Designing an antibody Fv against an EthD family reductase

Target, an EthD family reductase from Alphaproteobacteria: MIVVSVSYPNDPATRFDEAYYLQTHIPMVKQRWSGMGLQSVQVLRGLGTPDGGPAPMRITALLAWDSTEALGRAVEAHGAEIFGDIPNFTDGRPVMQVSEPAG

Starting heavy and light variable domains: VH: QVQLQQSGAELARPGASVKLSCKASGYTFKPPQANWVKQRTGQGLEWIGEIVPVDGDTYYNEKFKGKATLTADKSSSTAYMQLSSLTSEDSAVYFCTRVKLDLWQMGVTLDYWGQGTLVTVSA VL: QAVVTQESALTTSPGETVTLTCRSSTGAITASNLLNWVQEKPDHLFTGLIGGTSNRFPGVPARFSGSLIGDKAALTITGAQTEDEAIYFCALFLSLEQVFGGGTKLTVL

Here is the predicted structure of the unmutated complex.
């Protein structure tokens, strides 16, 4: 199992349409990729830093996958549709990382 | 190395149908998708649609719905495009191509192109 | 349906810097867009040059660079060469469609 994190920086110069993201984009991700090794999607809304400052990331999605091979095949098959939808909810660039459970 | 081999030139009459093929080789697994692009002489490129053989999903440019039908044979790694109700506007070279996505760079490319199939529609 | 607009033709000379632009009817082209620049040479020889805003693909000469300028995407050739004479397409990959620009014919004299 691996986890892909997709984070959108909380940049005041960018827009983020959270309603579209939750109601259209995330369901599309699930529809396309749940049969291709996507196990779960958890979306986290940034609340702030522990000292009360603004959150560095406005939204972080955590996508659990069976394997890096499954992720690769899913992206090659449907990635253009999924990533091509990003401008419909933001003009910012996501920050992405592939991780594995370490403990 | 990925290679896309397309079927030979087609000569057809108005109102007929033709079926073009694109055979992929050099993949470790089955091809993940196939895209089709139209180019008329002296014109730009038009995306026709995409087929994802693993689930049979298709995506069409609205302009080509009803004109183009995309299918695939997973066992032979071959994608097909049928063009129906041909008119002179359908005379063009048709390419199959592969989309490659680089997640980390928000990068996309059409990194492999078939050699093209000339379709000529004449009375 | 989205429309991608490019200059129809540009002329340059060997050693000069030339910039091709790409504009979308859907709004500004930003870092969130899946953008691709493709070169077509005679006999339908297609080569992907730039993916996203600025990612040059392996084997593409360093004189090719991509950027954003205002609301547009740009492909810049720094020190153009005679072999750069070609048609250059900008493409946007949107959720349910891929949209090519009309192509820019670059002449190098």

The site comprises a largely helical stretch of the target from Val75 to Pro87, a loop from Thr90 to Pro94, and neighbors such as Arg32 and Met96. Heavy CDR-H2 faces target Ala77 and His78, CDR-H3 covers Phe83, and light CDR-L1 reaches Pro87 and the loop. Numbering is sequential along each chain.

Nothing here is measured: both the structures and the outcomes are computed. Each mutant is compared with the parent sequence, meaning the best design up to that point.

How does light T30V change binding to the target? It is predicted to erode binding greatly. Thr30 in CDR-L1 rests against target Asp91, whereas the mutant has no reliable docked position. Valine keeps the shape but lacks the hydroxyl, and the contacts do not explain so large an effect.

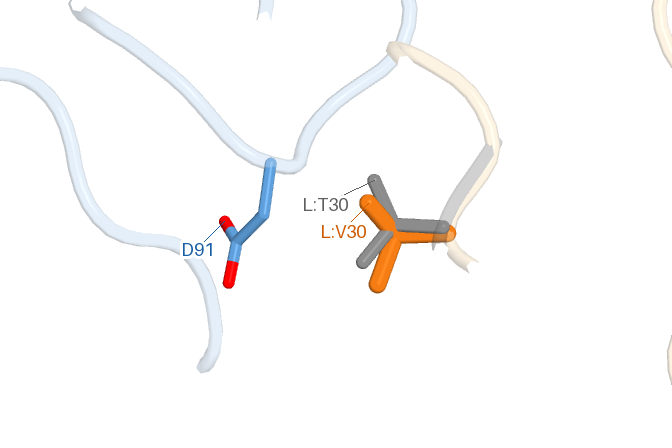
Light T30V beside target Asp91, with the old side chain gray, the new one orange and target residues blue. These views use one predicted model apiece and draw its polar contacts as dashes; only those that persist from model to model count as bonds in the text.

Is binding weaker or stronger with heavy Y59T and light N33M? Neither, by prediction, so the parent sequence stays. Tyr59 in CDR-H2 hydrogen-bonds to target Arg32 and His78 and lies against Glu81, while the shorter threonine makes no lasting contact. Light Met33 meets target Pro87 as asparagine does. Either the tyrosine is dispensable here or the methionine offsets its loss.

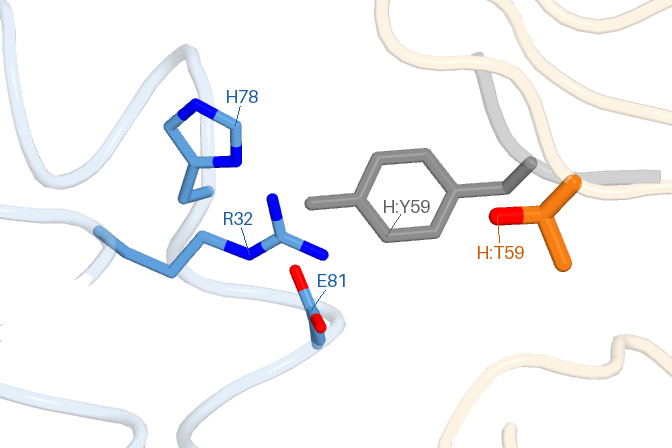
Heavy Y59T with target Arg32, His78 and Glu81.

Does the mutant with light L34F and L94W bind more tightly or more loosely? Far more loosely, the model predicts. Leu34 in CDR-L1 fits against target Ala80, Phe83 and Gly84, and Leu94 in CDR-L3 grazes Gly84. With both enlarged, no dependable complex emerges. Crowding against the helix is plausible, though either ring could be responsible.

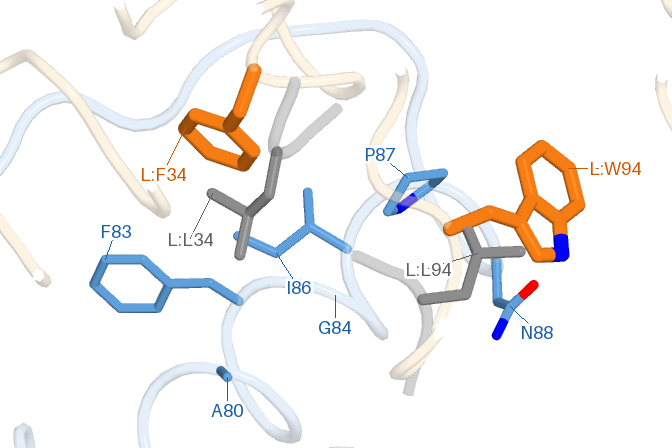
Light L34F and L94W with target Ala80, Phe83, Gly84, Ile86, Pro87 and Asn88.

What do heavy D55T and Q105Y do to binding? They sharply reduce predicted binding. Asp55 in CDR-H2 hydrogen-bonds to target His78, and Gln105 in CDR-H3 has a backbone hydrogen bond with target Arg93. The mutant cannot be placed with confidence, and the effects of removing a carboxylate and adding a ring cannot be separated.

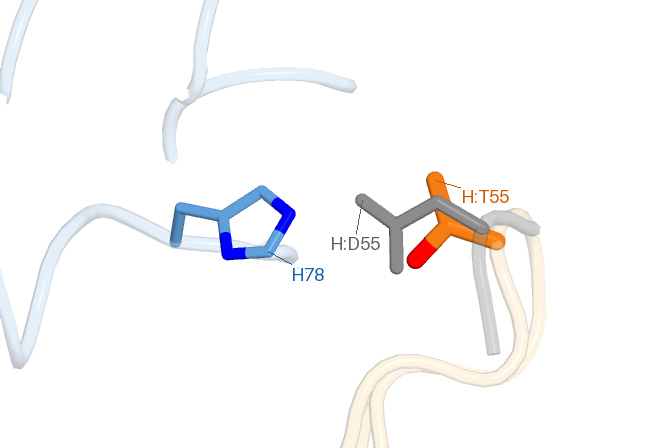
Heavy D55T, overlaid on the parent pose, with target His78.

Is the binder weaker or stronger with heavy V52T and Q105W? Much weaker, as modelled. Val52 in CDR-H2 sits against target Ala77 and His78, and Gln105 bonds to Arg93, but the mutant's placement is uncertain. A hydroxyl may not suit a nonpolar contact, or position 105 may tolerate aromatic rings poorly.

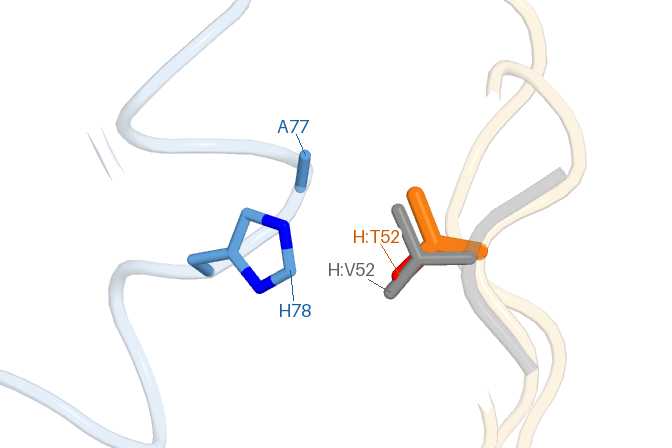
Heavy V52T, overlaid on the parent pose, with target Ala77 and His78.

Does heavy D55N tighten or loosen binding? It is expected to loosen it greatly. The parent's hydrogen bond to target His78 gives way to a complex with no trustworthy arrangement. Asparagine is nearly the size of aspartate but neutral, which suggests that the charged acceptor matters.

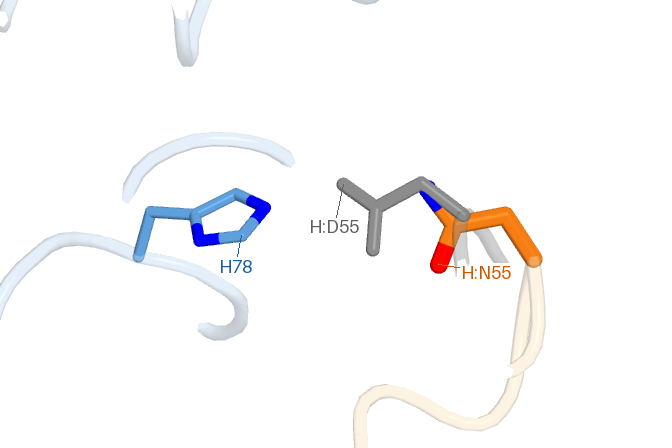
Heavy D55N, overlaid on the parent pose, with target His78.

How does light N33H affect binding? It boosts predicted binding, and this mutant becomes the parent sequence. Both residues touch target Pro87 from CDR-L1, but histidine's flat ring may cover the proline better. Heavy Pro32 also gains contact with target Ala77, and light Ser95 with target Glu81.

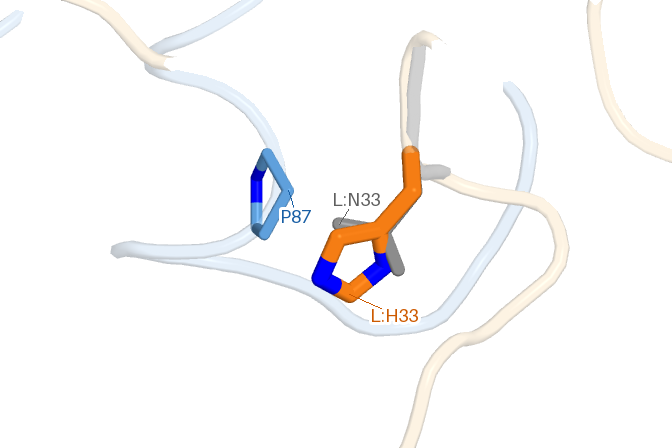
Light N33H with target Pro87.

Is binding weaker or stronger with heavy M106F and light T30V? Stronger, by prediction, and both replacements are carried forward. In CDR-H3, Phe106 keeps methionine's contacts with target Phe83, Ile86, Arg93 and Pro94, though not Met96. A rigid ring may fill this largely hydrophobic patch better. Light Val30 still meets target Asp91, while light Ala31 and Thr53 gain hydrogen bonds with Arg93. T30V fares badly alone in the starting design, so its effect appears to depend on context; neither replacement is isolated here.

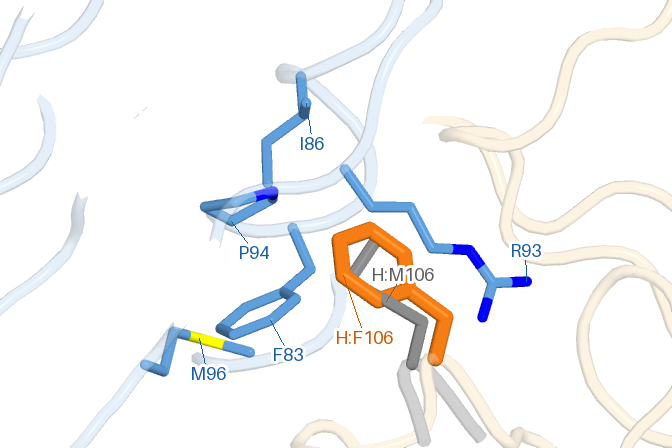
Heavy M106F with target Phe83, Ile86, Arg93, Pro94 and Met96.

Does heavy D55N make this parent sequence bind more tightly or more loosely? Much more loosely, according to the model. Aspartate still bonds to target His78, and asparagine again leaves the docking unresolved. The gains elsewhere apparently cannot make up for the carboxylate.

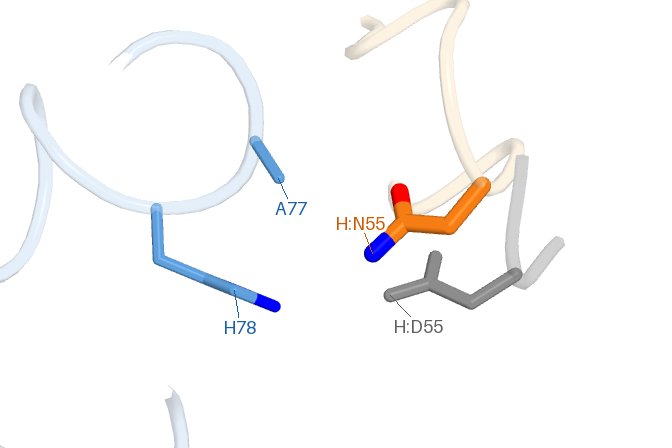
Heavy D55N with target Ala77 and His78.

What happens to binding with heavy Y59R and light G52S? Predicted binding falls steeply. Tyr59 now hydrogen-bonds to target His78 and Glu81, whereas arginine keeps only packing against Glu81. Light position 52 in CDR-L2 just brushes target Arg93 either way, but light Ala31 loses its bond to that residue. A positive charge near target Arg32 may be unwelcome, or serine may disturb the light loop.

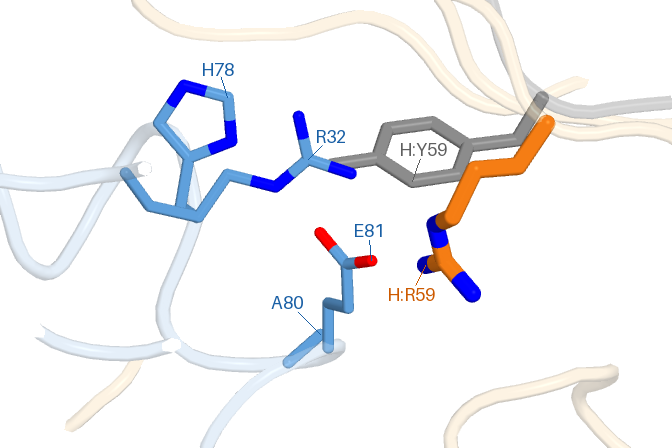
Heavy Y59R with target Arg32, His78, Ala80 and Glu81.

Is the binder weaker or stronger with heavy D55M and L103Y? Far weaker, the prediction says. Met55 trades the hydrogen bond with target His78 for contact with Ala77, and heavy Asp57 loses a salt bridge to target Arg32. In CDR-H3, Tyr103 adds target Gly79 and Ala80 to leucine's contacts with Val75 and Phe83. The broader packing may not repay the lost polar bonds, though tyrosine's own effect is unknown.

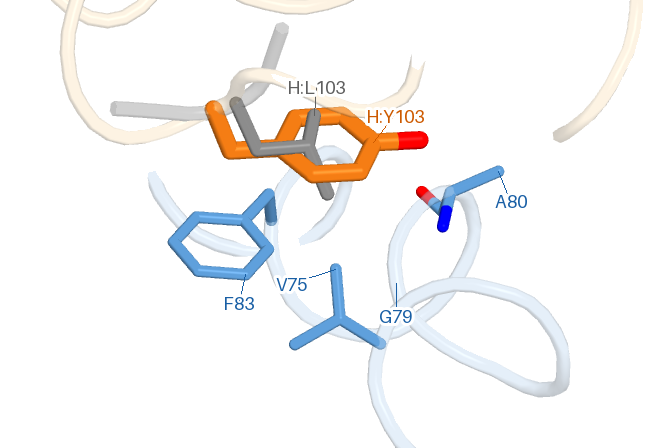
Heavy L103Y with target Val75, Gly79, Ala80 and Phe83.

Does the mutant with heavy V52I and light T53I bind more tightly or more loosely? More tightly, as computed, making it the new parent sequence. Heavy Ile52 stays against target Ala77, where its extra carbon may improve the fit. Light Ile53 in CDR-L2 gives up threonine's hydrogen bond to target Arg93 and hardly reaches it, and heavy Gln105 also loses its bond there. The contacts do not explain the gain or show which replacement supplies it.

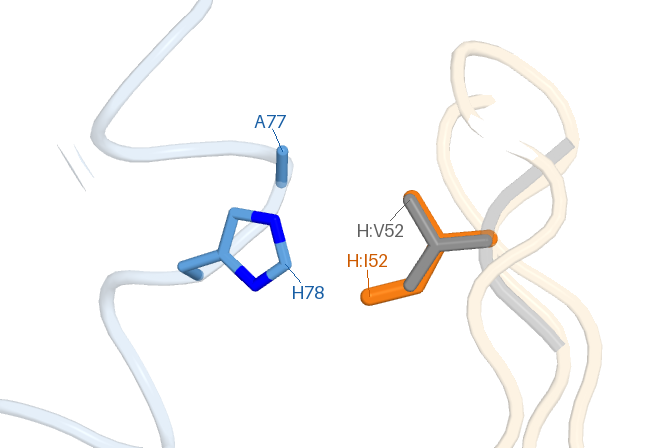
Heavy V52I with target Ala77 and His78.

How do heavy V54I and D55N alter binding? They are predicted to erode it severely. Position 54 in CDR-H2 goes from skimming target Ala77 to skimming Arg73. Asn55 holds no steady contact, the binder shifts, and heavy Tyr59 no longer rests on target Glu81. Losing the bond to His78 is the likely cause, since D55N is damaging alone.

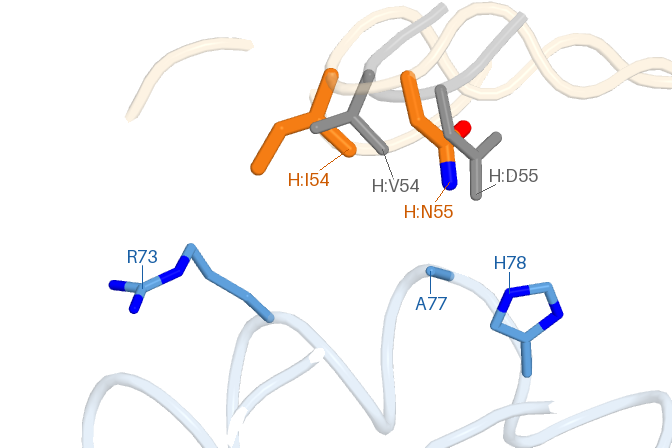
Heavy D55N and V54I with target Arg73, Ala77 and His78.

Is binding weaker or stronger with heavy P31I and light E97Q? Much weaker in the model. Neither position, in CDR-H1 and CDR-L3 respectively, has a persistent target contact before or after. Light Phe93 gains target Ala80, while light Ser95 loses target Asp85. These small changes do not account for the drop, which might reflect altered loop shape.

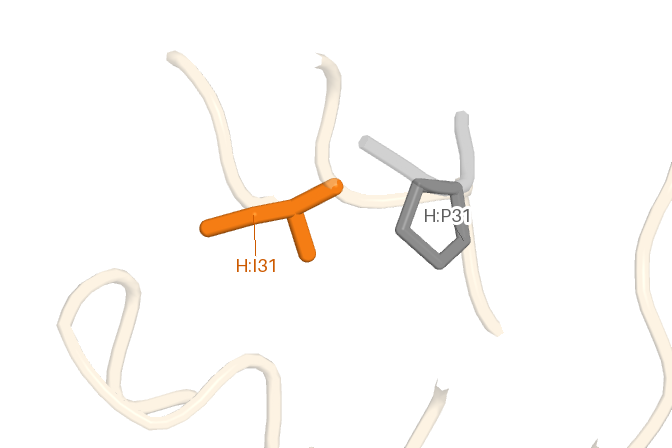
Heavy P31I, with no target residue near enough to be drawn.

Do heavy D55N and light F93Y tighten or loosen binding? They loosen predicted binding, and the parent sequence stays. Asn55 only grazes target His78, and heavy Tyr59 loses its hydrogen bond to Glu81. In CDR-L3, Phe93 lightly touches target Gly84, whereas tyrosine settles against Ala80. That contact may soften the loss, which is smaller than in the other D55N mutants, but F93Y is never tested alone.

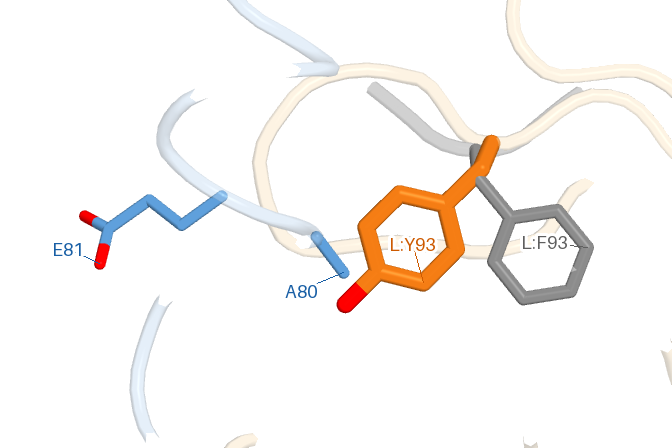
Light F93Y with target Ala80 and Glu81.

The best design overall carries heavy V52I and M106F with light T30V, N33H and T53I. Its interface is modelled with confidence, and its predicted binding is far better than the starting design's.

Final sequence: VH: QVQLQQSGAELARPGASVKLSCKASGYTFKPPQANWVKQRTGQGLEWIGEIIPVDGDTYYNEKFKGKATLTADKSSSTAYMQLSSLTSEDSAVYFCTRVKLDLWQFGVTLDYWGQGTLVTVSA VL: QAVVTQESALTTSPGETVTLTCRSSTGAIVASHLLNWVQEKPDHLFTGLIGGISNRFPGVPARFSGSLIGDKAALTITGAQTEDEAIYFCALFLSLEQVFGGGTKLTVL

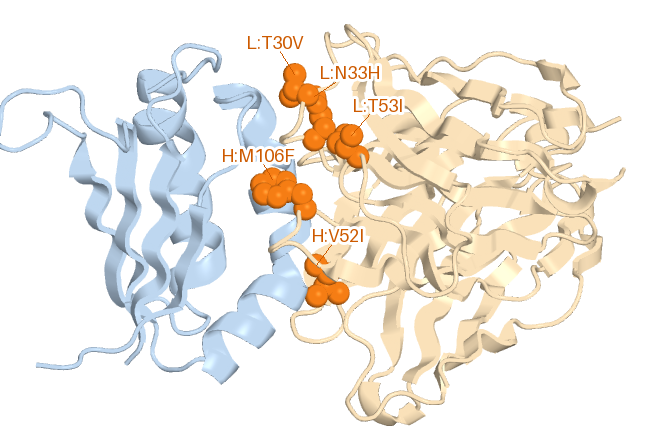
The final complex, with the target pale blue, the binder pale orange and side chains that differ from the start as orange spheres.

For this target, the predictions favor aspartate at heavy 55 facing target His78, since every mutant lacking it fares worse. They favor a hydrophobic CDR-H3, with Leu103, Trp104 and Phe106 around target Phe83, and histidine at light 33 against target Pro87. Isoleucine at heavy 52 suits target Ala77, although it and Phe106 each arrive with a second replacement. Heavy Tyr59 bonds to target His78 and Glu81 but may not be essential, while light Ala31 and Gly52 hold target Arg93 through backbone hydrogen bonds.

The predictions argue against neutralizing heavy Asp55. On evidence from paired replacements only, they also disfavor aromatic rings at heavy 105, enlarging light 34 and 94 together, arginine at heavy 59 with serine at light 52, and changing heavy Pro31 with light Glu97, even though those two make no steady contact with the target.